Designing an antibody Fv against a Rouxiella DUF2767 protein

How does an antibody grip a mostly helical surface where lysines and glutamates lie among leucines, an isoleucine and a threonine? It has to cover the nonpolar atoms while leaving each charge either a partner or access to water. That was the problem posed by this site on a DUF2767 family protein from Rouxiella.

The target sequence was: MKNSKKEILHSDACRLIGEAALSFAMKGIEADKKSIANFFGKELSEDLSTDSYRKELLTYTIGLLQEPDEKF

The starting Fv was: VH: EVQLLESGGGLVQPGGSLRLSCAASGFTLEDYAMSWVRQAPGKGLEWVSAISDYRGYTYYADSVKGRFTISRDNSKNTLYLQMNSLRAEDTAVYYCVKPPYNFGDDDYDLRKSWGRGTTVTVSS VL: QSVLTQPPSVSEAPGQRVTIACSGSSSLPDWTLFSWYQQLPGKAPTLLIYYNNNRPSGVSDRFSGSKSGTSASLAISGLQSEDEADYYCAAYIIKNGSLVFGGGTKVTVL

All structures were computed, and each change in binding reflects how a prediction model rated the variant's interface, with nothing measured. Numbering is sequential along each chain; binder residues are marked VH or VL, and the rest are the target's.

Trial 1 changed VH arginine 55 to tyrosine and VH tyrosine 57 to phenylalanine, and predicted binding was weaker. The arginine had formed a salt bridge with Glu67, while the original tyrosine lay against Glu67 and Pro68. The variant could not be placed reliably, and the loss of a charge could not be separated from the loss of a hydroxyl.

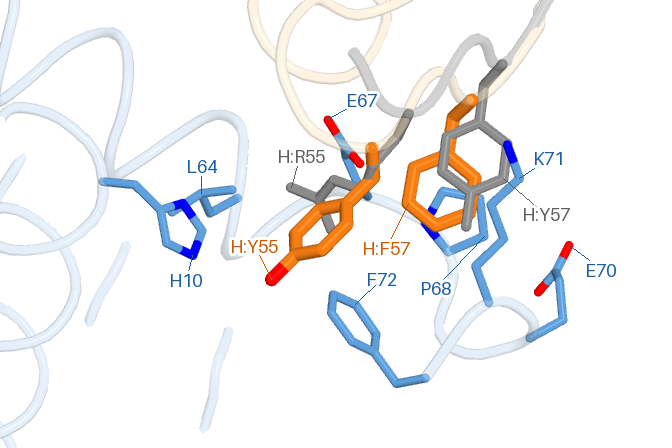
VH arginine 55 to tyrosine and tyrosine 57 to phenylalanine, with old side chains gray, new ones orange, and target residues including Glu67 and Pro68 blue. Dashes in these pictures mark polar contacts in a single prediction; only those that persist from model to model count as bonds in the text.

Trial 2, again from the start, paired VH aspartate 53 to proline with VL isoleucine 94 to methionine. It ranked lower. The aspartate had balanced Lys6, and the isoleucine had rested on Thr59 and Ile62. Proline has no charge and methionine is longer and more flexible, so either could have mattered; no dependable structure emerged.

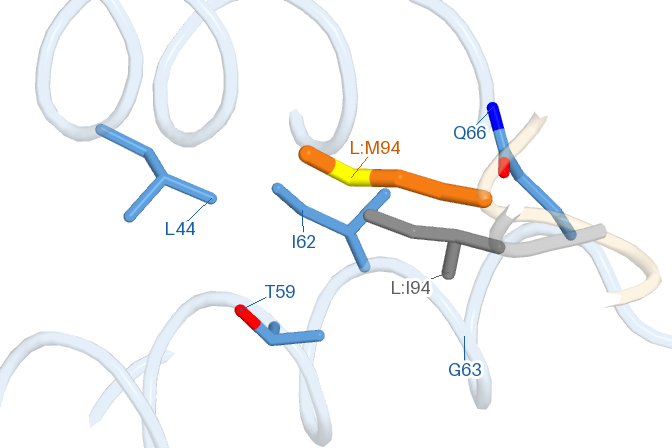
VL isoleucine 94 to methionine, near target Thr59 and Ile62.

In trial 3, VH tyrosine 54 to arginine had a positive predicted effect. The tyrosine, in CDR-H2, had leaned on Lys6, whereas the arginine found no lasting partner, so the contacts did not explain the gain. This became the best design so far.

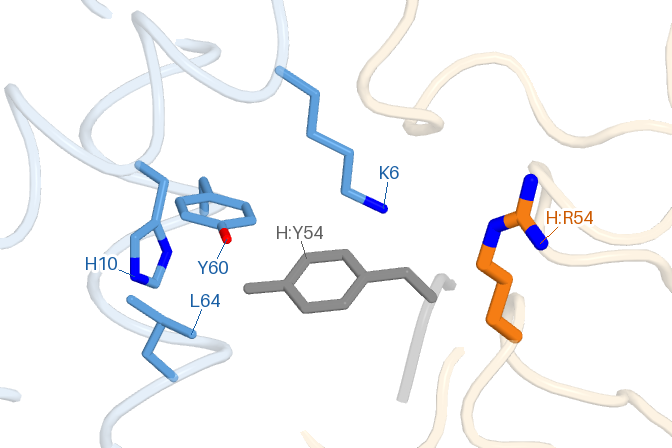
VH tyrosine 54 to arginine, near target Lys6 and His10.

Trial 4 added VL asparagine 54 to aspartate and VL glycine 97 to leucine, and predicted binding was stronger. The CDR-L2 asparagine had touched Thr50 and hydrogen bonded to Lys55; aspartate, similar in shape but charged, made a salt bridge to that lysine. This was a plausible source of the gain, but VL position 97, though without steady contact before or after, might have acted through its loop. Both substitutions were kept.

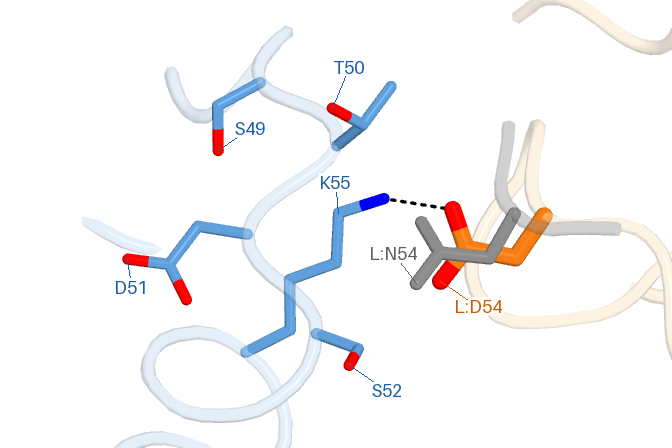
VL asparagine 54 to aspartate, near target Thr50 and Lys55.

Trial 5 combined VH arginine 55 to asparagine with VH leucine 110 to glutamine and left predicted binding about the same. A hydrogen bond to Glu67 replaced the salt bridge, perhaps compensating for it, and VH position 110 had no regular partner in either form. Neither substitution was retained.

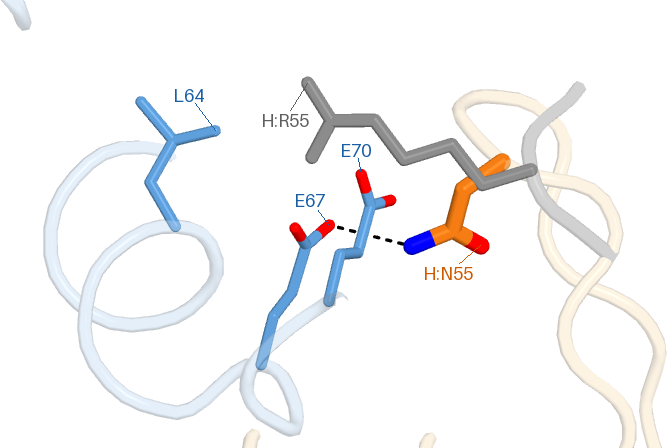
VH arginine 55 to asparagine, near target Glu67 and Glu70.

Trial 6, VL tryptophan 31 to serine, ranked higher. The bulky CDR-L1 ring had covered Asn38, Gly41, Leu44 and Ser45, whereas serine only grazed Gly41, Leu44 and Ile62. Elsewhere, VH Arg55 gained a salt bridge to Glu70 and VH Tyr57 left Glu67. Removing bulk may have let the Fv settle more comfortably. The serine joined the best design so far.

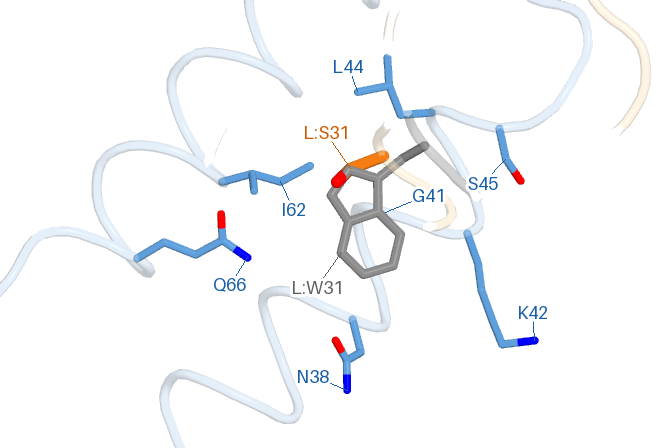
VL tryptophan 31 to serine, near target Gly41, Leu44 and Ser45.

Trial 7 changed VH arginine 55 to glycine and VH phenylalanine 103 to tyrosine, with a strongly negative predicted effect. Glycine could not preserve the Glu70 salt bridge, and the CDR-H3 phenylalanine had nestled among Leu9, Glu56, Thr59 and Tyr60. The modelled complex was uncertain, and this trial alone could not divide the blame.

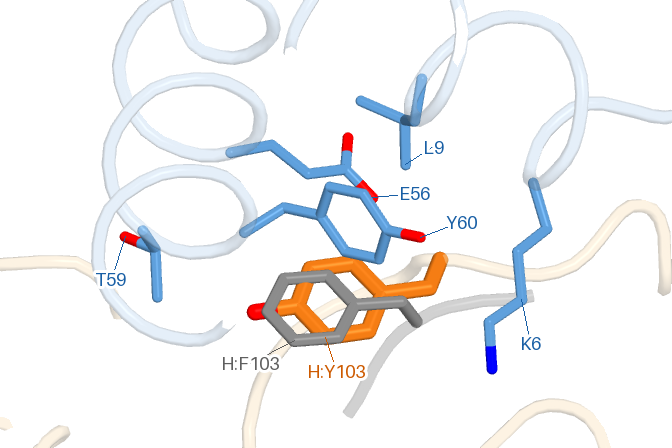
VH phenylalanine 103 to tyrosine, near target Leu9 and Tyr60.

In trial 8, VH arginine 55 to proline with VL tyrosine 51 to glycine made predicted binding much weaker. The CDR-L2 tyrosine had lain across Lys55, Glu56 and Thr59, with a backbone hydrogen bond to Lys55. Its ring and the partner for Glu70 were removed together, and no convincing binding arrangement was found.

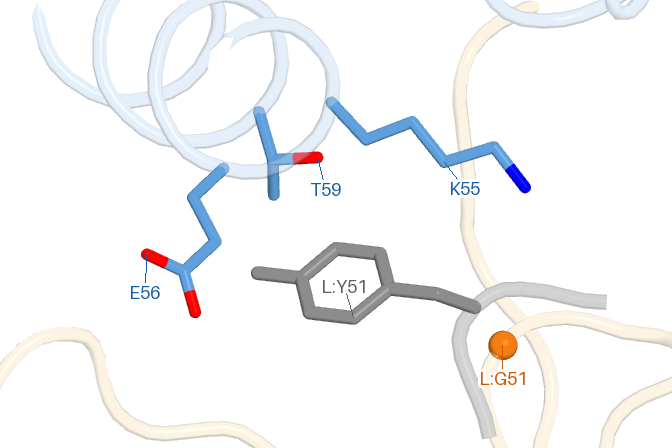
VL tyrosine 51 to glycine, near target Lys55, Glu56 and Thr59.

Trial 9 made VH phenylalanine 103 to tyrosine alone, and it ranked far lower. The ring still met Leu9, Thr59 and Tyr60 but lost Glu56, and VH Arg55 parted from Glu70. An added hydroxyl was therefore enough, perhaps because this niche had little room for it or could not repay its loss of water.

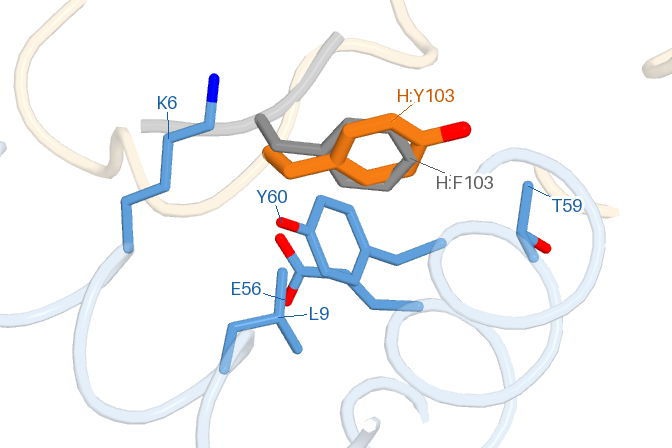
VH phenylalanine 103 to tyrosine, near target Leu9, Glu56, Thr59 and Tyr60.

In trial 10, VH tyrosine 57 to valine had a roughly neutral predicted effect. Valine kept the contact with Pro68, and VH Arg55 gained a hydrogen bond to that proline's backbone. A small nonpolar side chain apparently sufficed here, but the best design so far kept its tyrosine.

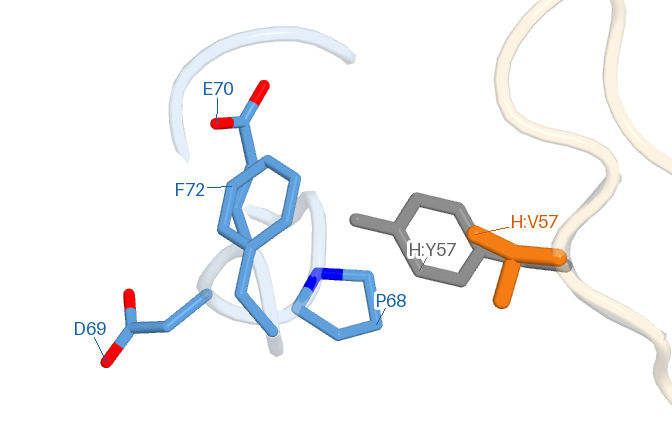
VH tyrosine 57 to valine, near target Pro68.

Trial 11 joined VH aspartate 106 to glycine with VL aspartate 54 to phenylalanine, and predicted binding was far weaker. The VL aspartate had held Lys55 by a salt bridge and Ser52 by a hydrogen bond, neither of which a phenyl ring can supply. That seemed the likelier cause, as VH Asp106 had no persistent contact, but glycine might have loosened CDR-H3, and the variant's placement was unresolved.

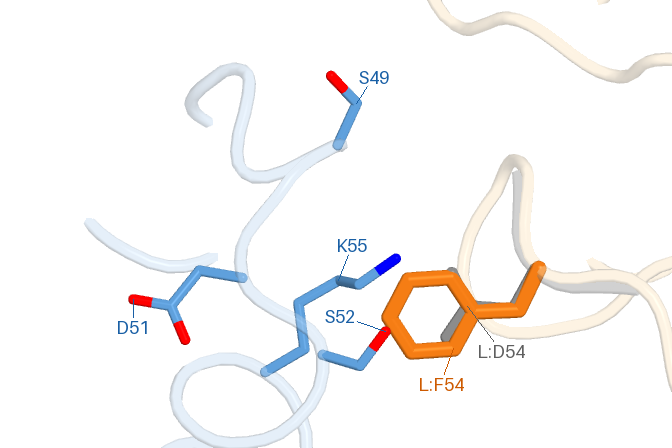
VL aspartate 54 to phenylalanine, overlaid on the earlier pose near target Ser52 and Lys55.

Trial 12, VL tyrosine 51 to glutamine, ranked much lower. Glutamine stayed with Lys55 and added hydrogen bonds to Ser52, but it gave up Glu56 and Thr59, and the Fv moved on the target. New polar bonds seemed a poor exchange for the broad face of the ring.

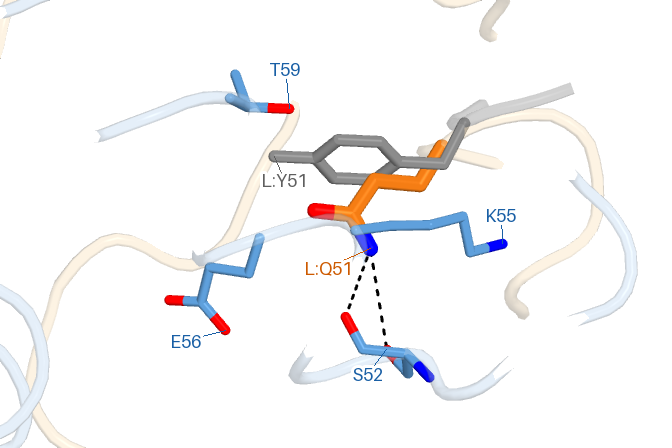
VL tyrosine 51 to glutamine, near target Ser52 and Lys55.

Trial 13 changed VL aspartate 30 to tryptophan and VL leucine 33 to tyrosine. The predicted effect was sharply negative. The aspartate had rested against Lys42, and the leucine against Leu44 and Thr59. Larger rings may have crowded CDR-L1, although there was no trustworthy structure to show it.

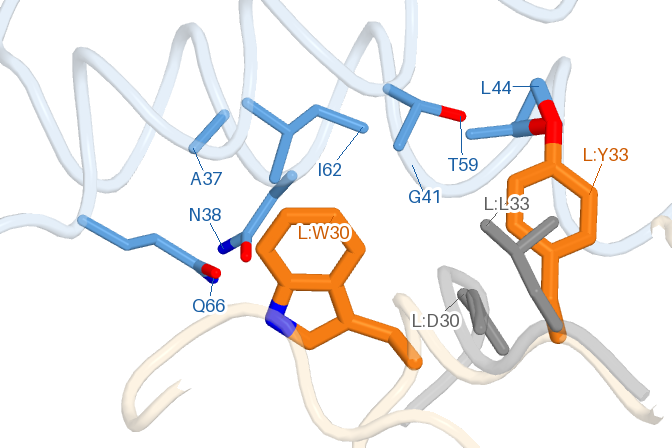
VL aspartate 30 to tryptophan and leucine 33 to tyrosine, near target Gly41, Leu44 and Thr59.

With VL lysine 95 to aspartate, trial 14 gave much weaker predicted binding. This CDR-L3 lysine had lain along Gln66 and made a backbone hydrogen bond to it. Aspartate is shorter and oppositely charged, and with the variant's position uncertain, either difference could have been responsible.

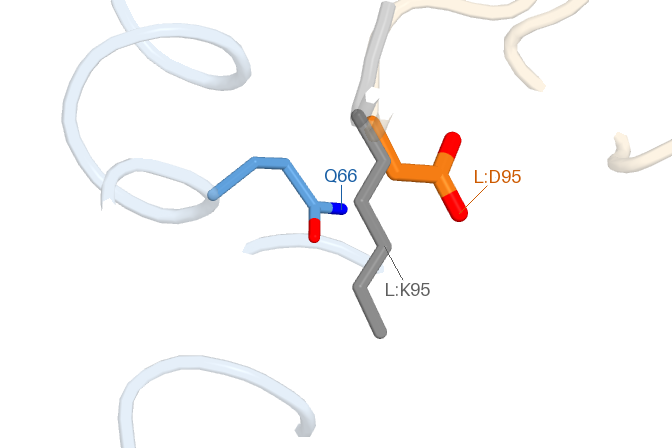
VL lysine 95 to aspartate, near target Gln66.

Trial 15 took VH glycine 104 to glutamine and ranked far lower. Glycine had only brushed Lys5 and Lys6, while glutamine made backbone hydrogen bonds to Lys5 and Glu56. However, neighbouring VH Phe103 traded Glu56 and Thr59 for Lys6, and the Glu70 salt bridge disappeared. Glycine probably helped the loop seat that ring.

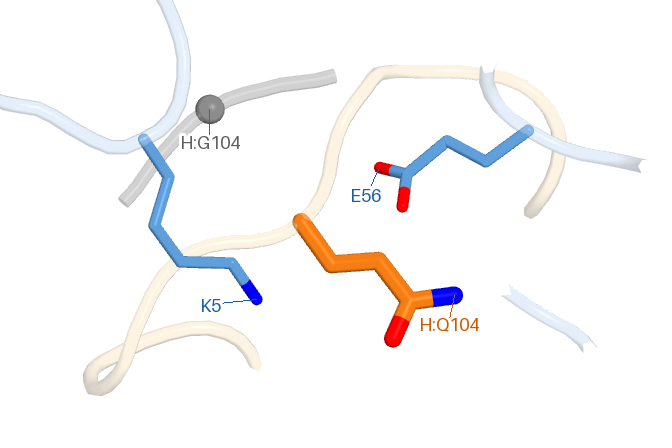
VH glycine 104 to glutamine near target Lys5 and Glu56, with the old binder overlaid on the new pose.

In trial 16, VL tyrosine 51 to phenylalanine had a large negative predicted effect. The ring kept Lys55 and Glu56 but lost Thr59 and the backbone hydrogen bond to Lys55. The Fv also shifted, and VH Arg55 lost Glu70. Taken with the glutamine result, this suggested that both ring and hydroxyl mattered.

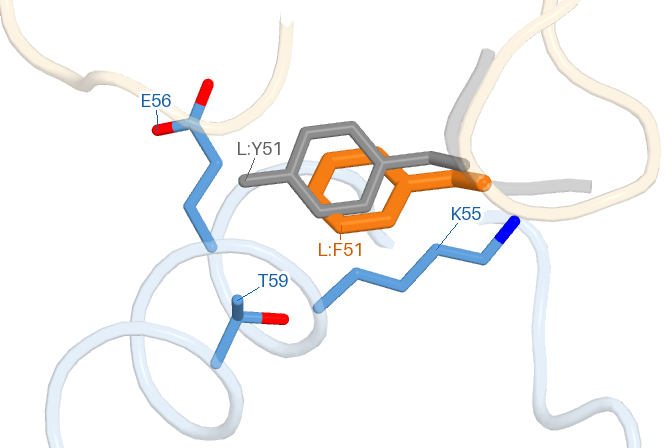
VL tyrosine 51 to phenylalanine, near target Lys55, Glu56 and Thr59.

Trial 17 changed VL isoleucine 94 to tyrosine, and predicted binding was much weaker. Tyrosine retained Thr59 and Ile62 and reached Gln66 too, but VH Arg55 lost Glu70, VH Tyr57 lost Pro68, and VL Tyr51 lost its hydrogen bond to Lys55. The larger side chain appeared to gain locally at the expense of the wider fit.

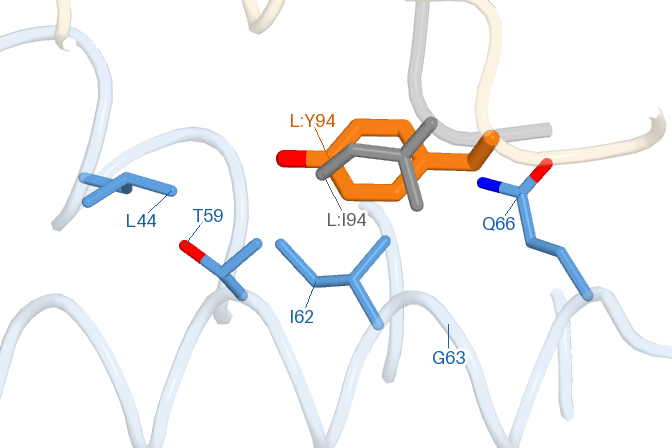
VL isoleucine 94 to tyrosine, near target Thr59, Ile62 and Gln66.

The overall best design came from trial 6. It carried VH tyrosine 54 to arginine, VL tryptophan 31 to serine, VL asparagine 54 to aspartate and VL glycine 97 to leucine. It ranked far higher than the start, with a confidently predicted interface.

Its sequence was: VH: EVQLLESGGGLVQPGGSLRLSCAASGFTLEDYAMSWVRQAPGKGLEWVSAISDRRGYTYYADSVKGRFTISRDNSKNTLYLQMNSLRAEDTAVYYCVKPPYNFGDDDYDLRKSWGRGTTVTVSS VL: QSVLTQPPSVSEAPGQRVTIACSGSSSLPDSTLFSWYQQLPGKAPTLLIYYNNDRPSGVSDRFSGSKSGTSASLAISGLQSEDEADYYCAAYIIKNLSLVFGGGTKVTVL

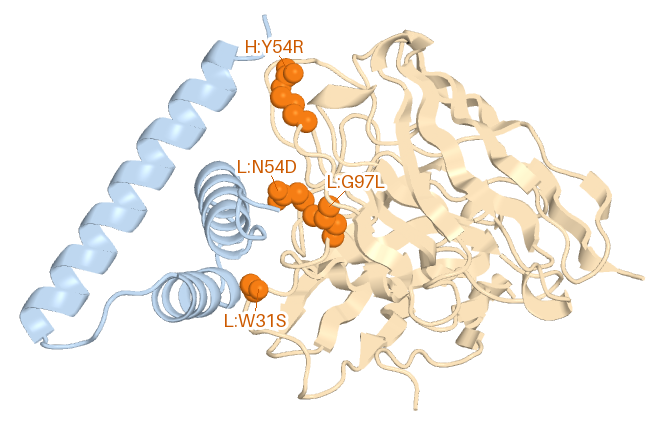
The final complex, with the target pale blue, the binder pale orange, and side chains that differ from the start as orange spheres.

So what did this target want? Along the helix around Thr59, the predictions favored closely fitted side chains: phenylalanine at VH 103 with glycine at VH 104, tyrosine at VL 51, and compact isoleucine at VL 94, with VL Leu33 alongside. Around them, the favored design set VH Asp53 and VL Asp54 against Lys6 and Lys55, VH Arg55 against Glu70, and VL Lys95 against Gln66, though of these only the VL lysine was tested alone. The predictions also preferred a small serine at VL 31 and, for unclear reasons, arginine at VH 54, while VH 57 tolerated valine. They argued against extra bulk in CDR-L1 or at VL 94, adding a hydroxyl at VH 103, removing one at VL 51, and placing an acid at VL 95. Above all, they favored preserving the fit of the whole interface over winning a new local contact.